Mutating a nanobody against a HAD-IA family hydrolase

A lysine on a surface loop stood out at the binding site of this target, a HAD-IA family hydrolase from Bacillota. It offered a binder a positive charge, a hydrocarbon stem to lie against, and a stretch of backbone open to hydrogen bonding.

Target sequence: MYKYLLIDFDGTMGETQETILEAFHTAIKEEGLQMPDDSDIKATIGLPLNPSFKKLFPGINDSKADELVKLYQKFYLQKCFSTLKPMPGLVETLEILKKEGKKMAVVSSRMTYLIVQLCDTLHIKDYFDCFIGQELVKKPKPFKDMAELAMTVLGAYKRETIMIGDTHFDIAMGNNCGIDTCWASYGYGKKETVEVDDPTYTIERFSDLTKIVK

Starting nanobody: QVQLVESGGGSVQAGGSLRLSCVASGDTLSILLMGWFRQAPGKEREGVAALLVRLDITYYADSVKGRFTVSLDNAKNTVYLQMNSLKPEDTALYYCAAIVRLGGSDFYAGGDFYWGQGTQVTVSA

Structure prediction before any mutation:
């Protein structure tokens, strides 16, 4: 029986990959640089933005990469709210979980302020008891740090806690924290990669979560 | 770079109230989160209440929700913990804690904990 739910945002609750790609496209176009293939851009998602731009444009220095990062962030904040979509059944599912007395945290590699703004945009902010972004921890996913902080803030016991996410980073983080995991297979993670982490549960839509955490 | 000093601990009978204070000094502009943790004898340190300094969002452990209130006075760099309806199981050493931004990139910098010395709260039956 799970009382505490740690939930990733991107690819789990929110459809955001298109938004990320658009921010890369806009920043690169604004700087007048040659547009890389989308597959190359997608392959950098998960890296810090400075090294991502240096990988896409070999030969640019740190100063130029930082200019692109600043421009990316400016356009991302302008674009993300207009393109953000909830995963199907998101709000209805969160409502059920809250009525069941579940305590919920968003655990995401984004900065905390942006997590809160994205949740506010989807009208889901009030379902969550805490928000844990990258800046609040020393080590990112797949290290235990973010899950451990969320559990500490909630006062959660490991055996009553489950990590829900769509990628290897989420499932491995849950494993490294010693908690059960639920793979959101409808998201952005690749099956052959996530299967190595041996998730405790797999769901094919967000609404299936209500069946797992009873 | 950040120093945290607690005060306000003491002894009180069950049902009573205490107010803890924590003054932050040093590089206070880098503080991301301030909060309170506690450790009872023979138990692990646990979170009690916290707030995100810039977002005005508060977090509470289930065991204290409705009884404890965390607040911040930005002008004094002071976080407070108002503890009402105290119970013997609230007896613990209470630590002020802050998560402080590590140096480096604005876009990928992490944070780490800084801790106060602790202040004892004892609740008698």
């Amino acid at each position: 029986m799970y009382k505490y739910l740690l939930i990733d945002f991107d690819g789990t609750m929110g459809e955001t990959q298109e938004t990320i790609l658009e921010a890369f496209h806009t920043a690169i176009k604004e700087e007048g640089l040659q547009m890389p293939d989308d597959s190359d851009i997608k392959a950098t998602i998960g890296l810090p933005l400075n090294p991502s731009f240096k990988k896409l444009f070999p030969g640019i220095n740190d100063s130029k990469a930082d200019e692109l990062v600043k421009l990316y962030q400016k356009f991302y904040l302008q674009k993300c709210f207009s393109t953000l979509k909830p995963m199907p059944g998101l709000v209805e599912t969160l409502e059920i979980l809250k009525k069941e007395g579940k305590k919920m945290a968003v655990v995401s590699s984004r900065m905390t302020y942006l997590i809160v703004q994205l949740c506010d945009t989807l009208h889901i902010k009030d379902y969550f008891d805490c928000f844990i972004g990258q800046e609040l921890v020393k080590k990112p996913k797949p290290f235990k740090d973010m899950a451990e902080l969320a559990m500490t803030v909630l006062g959660a016991y490991k055996r009553e806690t489950i990590m829900i996410g769509d990628t290897h980073f989420d499932i491995a983080m849950g494993n490294n924290c010693g908690i059960d995991t639920c793979w959101a297979s409808y998201g952005y993670g690749k099956k052959e990669t996530v299967e190595v982490d041996d998730p405790t549960y797999t769901i094919e839509r967000f609404s299936d979560l209500t069946k797992i955490v009873k | 770079q950040v120093q945290l000093v607690e005060s306000g601990g003491g002894s009180v009978q069950a049902g009573g109230s205490l107010r803890l204070s924590c003054v932050a000094s040093g590089d206070t502009l880098s503080i991301l989160l301030m909060g309170w943790f506690r450790q009872a004898p023979g138990k692990e340190r646990e979170g009690v209440a916290a707030l995100l300094v810039r977002l005005d969002i508060t977090y509470y452990a289930d065991s204290v929700k409705g009884r404890f209130t965390v607040s911040l006075d930005n002008a004094k760099n002071t976080v407070y913990l108002q503890m009402n309806s105290l119970k013997p199981e609230d007896t613990a050493l209470y630590y002020c804690a802050a998560i402080v931004r590590l140096g480096g990139s604005d876009f990928y910098a992490g944070g780490d904990f800084y801790w106060g010395q602790g202040t004892q709260v004892t609740v008698s039956a």

All structures and outcomes were computed, and none was checked by experiment. Numbering runs sequentially along each chain and follows no antibody scheme.

In the starting model, that lysine, Lys138, formed a salt bridge with Asp112 in the nanobody's third complementarity-determining region (CDR3). Nearby target Leu136 touched binder Leu32, Leu52 and Ile99, while CDR2 also covered target Thr112, Tyr113 and Val116. Each candidate was made from and compared with the current lead, initially this design.

The first candidate, Tyr59Phe/Gly111Val, was computed to be highly unfavorable. Tyr59 in CDR2 had rested against target Cys130, Phe131 and Val153 and hydrogen-bonded to the Phe131 backbone. Gly111 in CDR3 had made backbone hydrogen bonds with target Glu135, Val137 and Lys138. Phenylalanine lacks the hydroxyl, and valine adds bulk where two backbones meet, so either could explain why no reliable binding pose emerged.

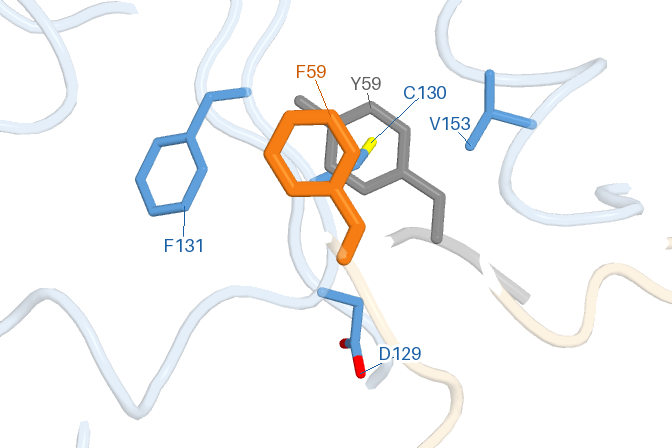
Tyr59Phe is shown with the old side chain in gray, the new one in orange, and target Asp129, Cys130, Phe131 and Val153 in blue. The close-ups each come from a single predicted structure, whose polar contacts are dashed; the text follows the consensus of the predictions, so the two can differ.

Tyr59Val/Asp106Met/Gly110Arg was predicted to be severely damaging, and its placement on the target was uncertain. In CDR3, Asp106 had made no consistent contact and Gly110 had only grazed the target near Glu135. Losing the ring and hydroxyl of Tyr59 was the most evident cost, although the other mutations could have contributed.

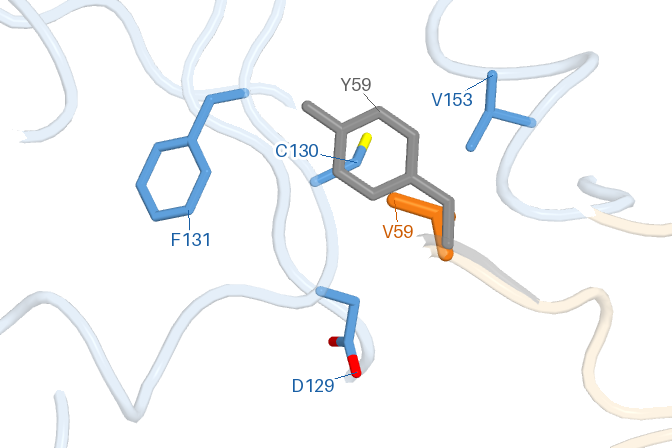
Tyr59Val is overlaid on the current lead's pose beside target Cys130, Phe131 and Val153.

Tyr59Phe/Ile99Trp/Phe107Gln was expected to be a much weaker binder. In CDR3, Ile99 had lain against target Leu136 and Leu149, and Phe107 against target Val69, Lys70 and Gln73. Besides the missing hydroxyl at 59, tryptophan may have crowded the leucines and glutamine covered the helix poorly, but the model was too uncertain to tell.

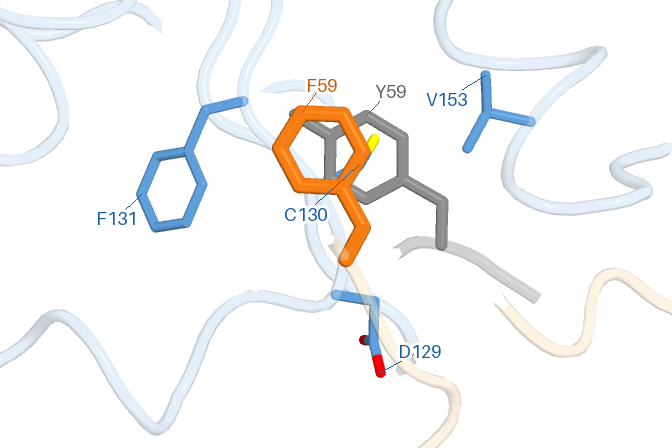
Tyr59Phe appears with target Asp129, Phe131 and Val153.

The combination Phe107Tyr/Gly110Lys was computed to be favorable and became the current lead. Tyr107 retained the packing on target Lys70 and Gln73, though not Val69, while Lys110 only brushed the Lys138 loop. Binder Tyr59 gained contact with target Asp129, and binder Tyr108 with target Gln134. A ring tipped with a hydroxyl plausibly suited the partly polar helix, but neither mutation was tested alone.

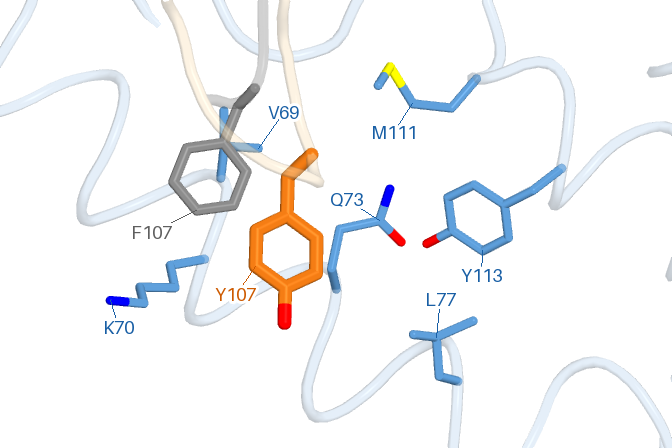
Phe107Tyr is drawn beside target Val69, Lys70 and Gln73.

For Tyr59Lys/Leu102Ile/Tyr108Arg, the prediction was strongly unfavorable, with no dependable pose. Leu102 in CDR3 had scarcely reached target Lys138, whereas Tyr108 had fitted against target Pro48, Asn50, Pro51 and Gln134. Aromatic rings pack well on prolines, and exchanging both Tyr108 and Tyr59 for flexible, charged side chains probably loosened two separate patches.

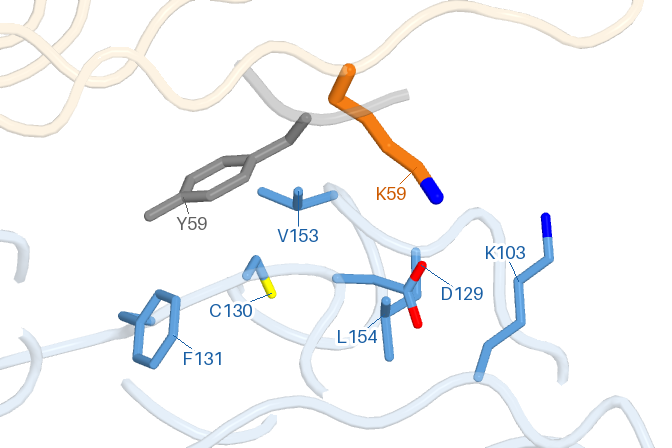
Tyr59Lys is shown near target Lys103, Asp129, Phe131 and Val153.

Tyr107Pro/Tyr108Gln was predicted to be very damaging. It removed adjacent CDR3 rings, one from target Lys70 and Gln73 and the other from the patch around target Pro48. Proline also restricts the backbone and may have reshaped the loop, although no trustworthy complex was obtained to show this.

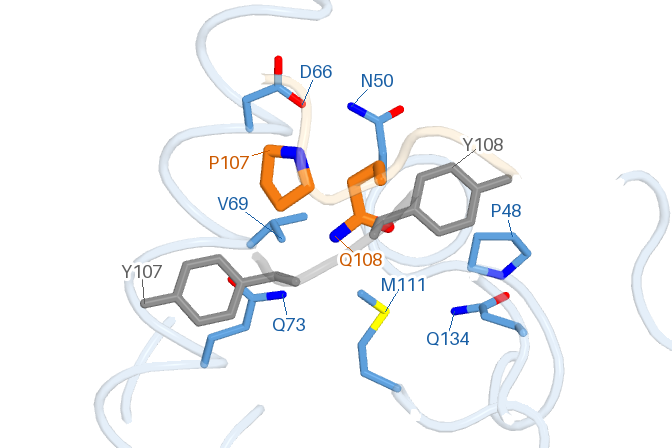
Tyr107Pro/Tyr108Gln appears with target Pro48, Asn50, Val69 and Gln73.

A far weaker binder was expected from Leu52Lys/Ile99Ser, which could not be placed with confidence. Leu52 in CDR2 and Ile99 in CDR3 had both covered target Leu136. A charge on one side of that leucine and a small polar group on the other likely broke up the hydrophobic cluster.

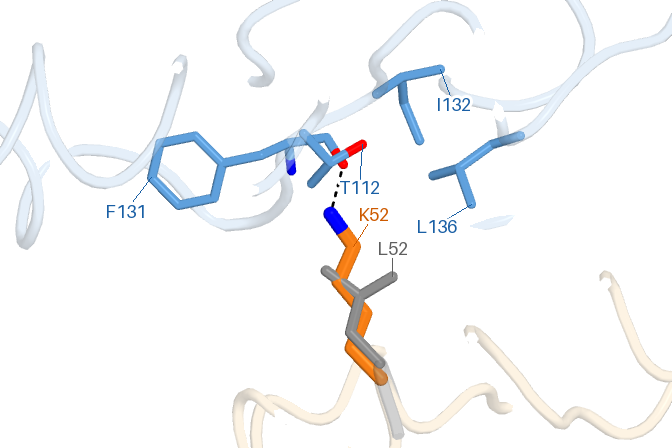
Leu52Lys is drawn with target Thr112, Ile132 and Leu136.

Tyr107Phe/Asp112Pro was computed to be markedly unfavorable and gave no convincing pose. Phenylalanine at 107 had been accommodated in the starting design, so suspicion fell mainly on proline, which removed the carboxylate paired with target Lys138 and constrained the backbone next to binder Gly111.

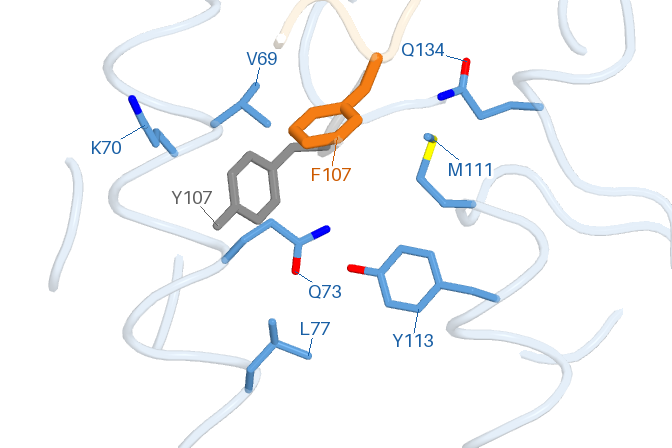
Tyr107Phe is overlaid on the current lead's pose near target Val69, Lys70 and Gln73.

With Asp106Trp/Tyr108Val, predicted binding was much weaker and the nanobody's position was unresolved. Asp106 had only skimmed target Met111 and Tyr113, leaving little contact to lose, though tryptophan may have been hard to fit. Valine was probably too short to span target Pro48, Pro51 and Gln134 as Tyr108 had.

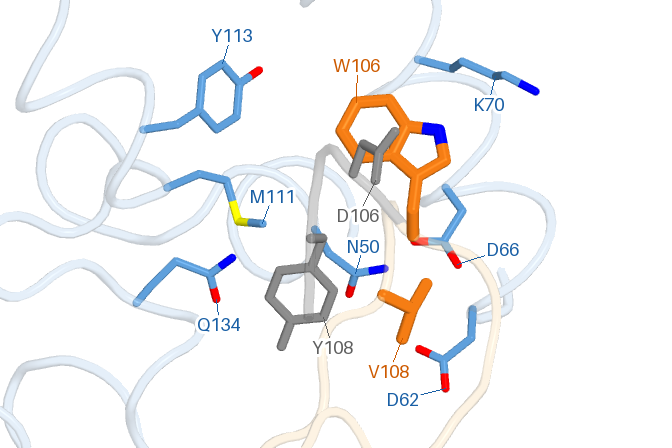
Asp106Trp/Tyr108Val is superimposed on the current lead's pose with target Asn50, Met111, Tyr113 and Gln134.

Ile99His/Tyr107Phe/Gly111Phe was predicted to be highly damaging. Histidine put a polar ring where isoleucine had met target Leu136 and Leu149, and phenylalanine at 111 added bulk where glycine had bonded to the target backbone. Both seemed likelier causes than the reversion at 107, but the new contacts could not be reliably modelled.

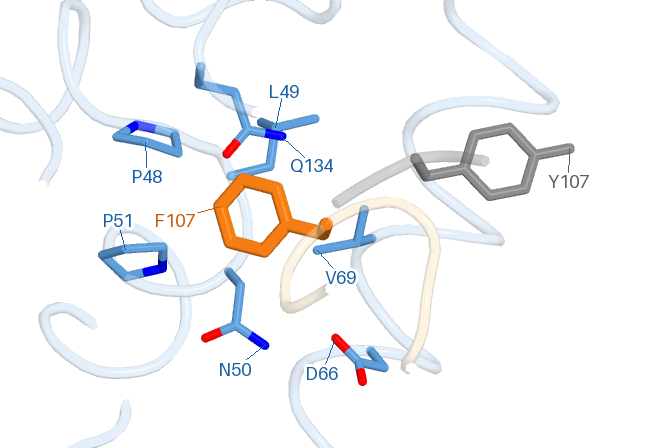
Tyr107Phe is laid onto the current lead's pose near target Pro48, Asn50, Asp66 and Val69.

Ile57Leu/Ala109Pro/Asp112Glu was predicted to be advantageous, and all three mutations were carried forward. In CDR3, Pro109 packed against target Met111 and Glu135, which alanine had hardly touched, and Glu112 preserved the salt bridge with target Lys138. Leu57 in CDR2 met target Val116 more lightly than isoleucine had. Binder Ser105 gained a hydrogen bond to target Asp66, and binder Tyr107 traded contact with Gln73 for Asp66. Proline may have filled a gap while steadying the loop, though its contribution was not isolated.

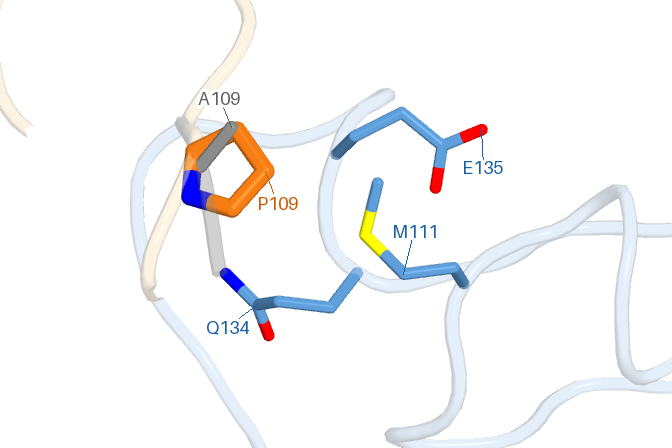
Ala109Pro is shown with target Met111, Gln134 and Glu135.

Leu102Ile/Phe113Ile was expected to be a stronger binder and became the current lead. Ile102 lay against target Lys138, as leucine by then did, while Ile113 in CDR3 kept only a trace of phenylalanine's contact with target Leu149. In the binder framework, Phe37 gained target Val153 and Glu44 gained target Gly155 and Tyr157, but Gly47 lost a backbone hydrogen bond to target Thr152. Binder Leu32 and Leu52 also left target Leu136. The local contacts did not explain the improvement, which may have reflected a resettling of the whole nanobody.

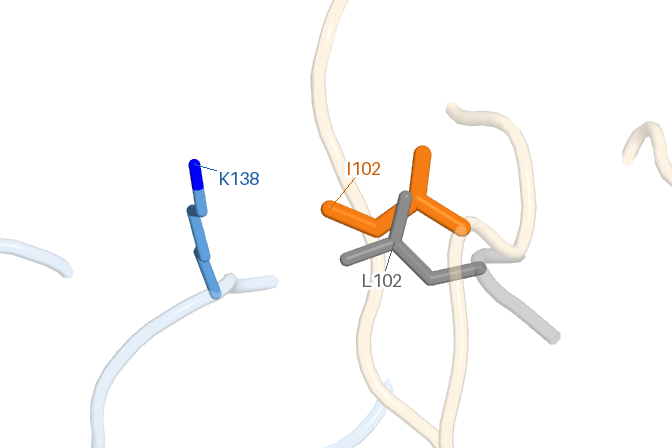
Leu102Ile is drawn beside target Lys138.

The candidate Tyr59Ser/Ile99Glu/Glu112Asp was computed to be very unfavorable and lacked a credible pose. In the current lead, Tyr59 rested on target Asp129 and Val153 and Ile99 on target Leu136, which Glu112 now merely grazed. Removing the ring and bringing a charge against leucine probably mattered more than shortening the acid at 112.

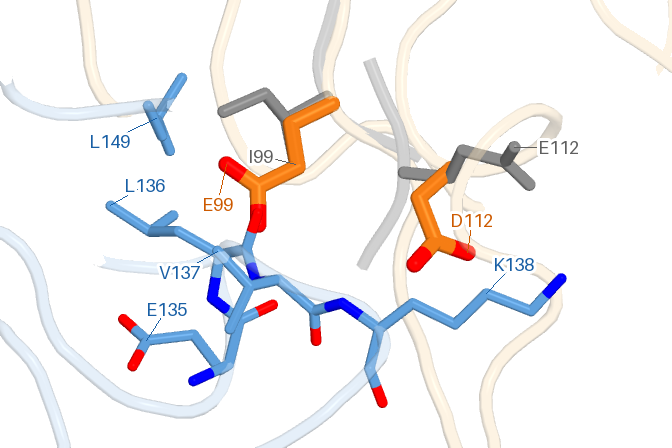
Ile99Glu and Glu112Asp are overlaid on the current lead's pose with target Leu136, Lys138 and Leu149.

Leu57Tyr/Ile102Pro/Tyr107Lys was predicted to be severely damaging. The replaced residues had packed, respectively, on target Val116, on Lys138, and on Asp66, Val69 and Lys70. Added bulk at 57, a constrained backbone at 102 or a positive charge near target Lys70 could each have been responsible, and the uncertain model did not distinguish them.

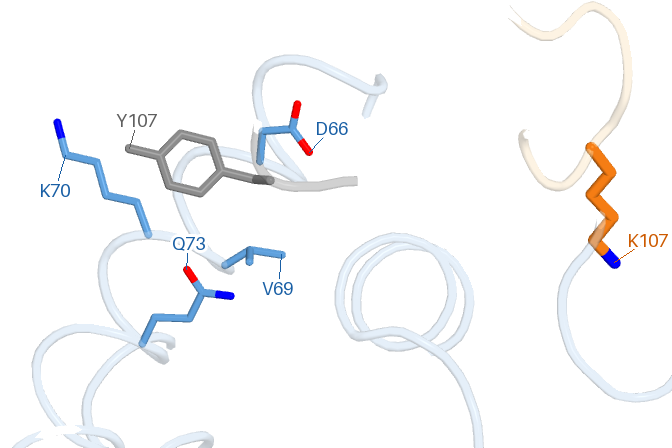
Tyr107Lys is superimposed on the current lead's pose beside target Asp66, Val69 and Lys70.

Leu55Val/Lys110Leu/Gly111Ile was expected to be a much weaker binder, although it retained a defined pose. Val55 in CDR2 still met target Tyr113, and Leu110 lost lysine's faint contacts. Ile111 packed on target Leu136, Val137 and Lys138, but glycine's backbone hydrogen bonds were gone. Binder Glu44, Ile102 and Tyr108 lost contacts, while Gly47, Asp62 and Tyr107 gained others. A likely reading was that the side chain at 111 held the backbones apart, and the new packing could not compensate.

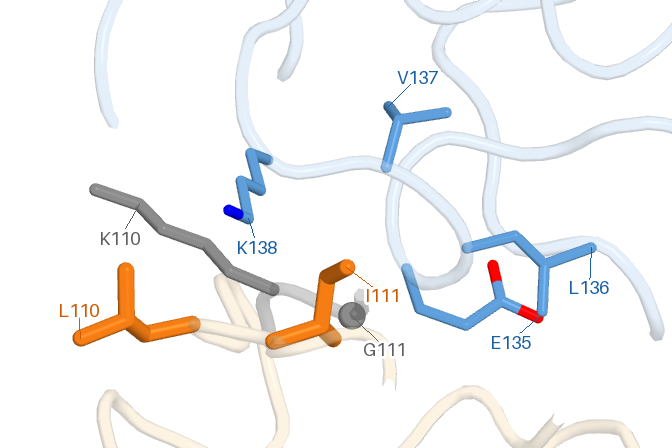
Lys110Leu and Gly111Ile appear with target Glu135 through Lys138.

Leu32Tyr/Leu55Ile was predicted to be tolerated, with essentially no change, so the current lead was kept. Tyr32 in CDR1 lay against target Glu135 and Ile55 against target Tyr113, just as the leucines had. These contacts apparently did not depend on an exact side-chain shape.

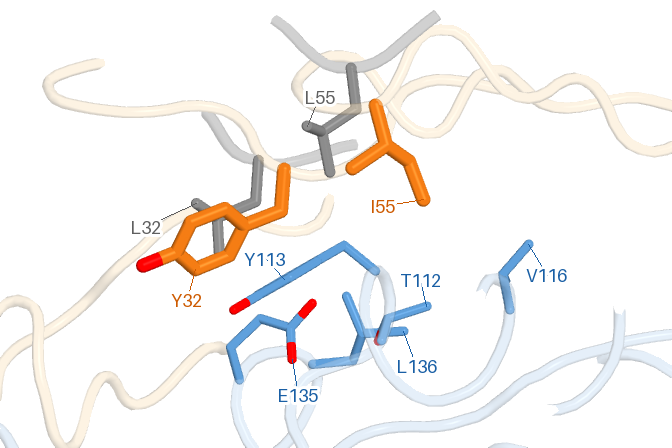
Leu32Tyr/Leu55Ile is shown with target Thr112, Tyr113, Glu135 and Leu136.

Tyr59Arg/Gly111His was computed to be strongly unfavorable, leaving the binding mode in doubt. Arginine might have paired with target Asp129, but it replaced a ring that also covered target Val153. Histidine presumably obstructed the close approach of binder residue 111 to the target backbone.

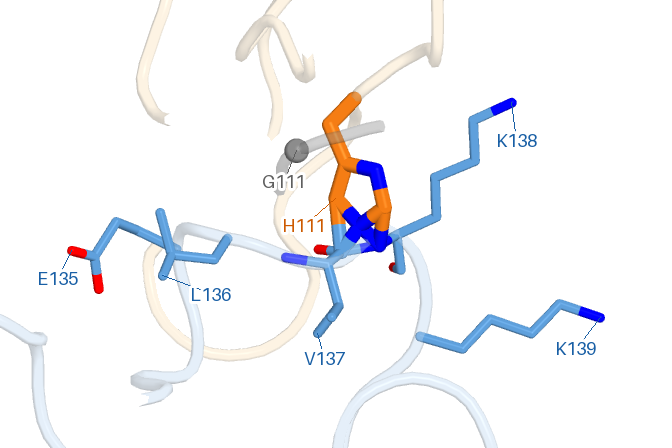
Gly111His is drawn beside target Glu135 through Lys139.

The best design overall carried Ile57Leu/Leu102Ile/Phe107Tyr/Ala109Pro/Gly110Lys/Asp112Glu/Phe113Ile. Its interface was modelled with confidence, and it was expected to be a far stronger binder than the starting nanobody.

Final sequence: QVQLVESGGGSVQAGGSLRLSCVASGDTLSILLMGWFRQAPGKEREGVAALLVRLDLTYYADSVKGRFTVSLDNAKNTVYLQMNSLKPEDTALYYCAAIVRIGGSDYYPKGEIYWGQGTQVTVSA

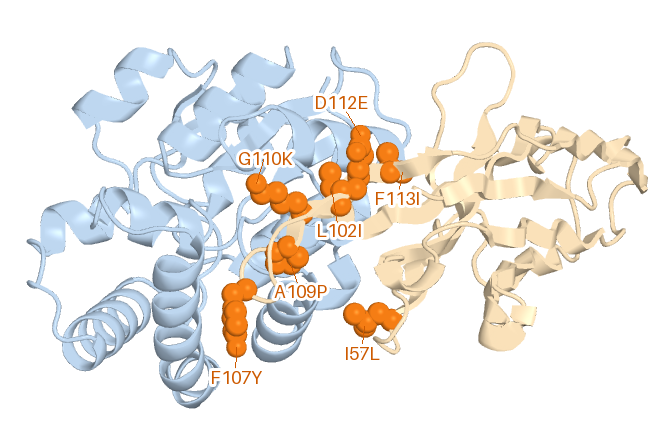
The final complex is shown with the target in pale blue, the binder in pale orange and the mutated side chains as orange spheres.

Taken together, the predictions favored a CDR3 lying backbone to backbone with the target's Glu135 to Lys138 segment, with glycine at binder position 111. Around it, they favored nonpolar Ile99 on target Leu136, an aliphatic residue at 102 on target Lys138, and Pro109 against target Met111 and Glu135. Three binder tyrosines extended the interface: Tyr107 on the helix bearing target Asp66 and Lys70, Tyr108 on target Pro48 and Pro51, and Tyr59 on target Asp129 and Val153. Binder Ser105 added a hydrogen bond, and the framework supplied contacts from target Thr152 to Tyr157 and a salt bridge to target Lys103.

Binder positions 32, 55, 57 and 113 accepted some exchange among hydrophobic or aromatic residues. The predictions argued against adding a side chain at 111, putting polar or oversized residues at 99, or replacing Tyr59, Tyr108 or the aromatic ring at 107. Because every candidate combined mutations, these preferences were best supported where different substitutions shared the same outcome, above all at positions 59 and 111.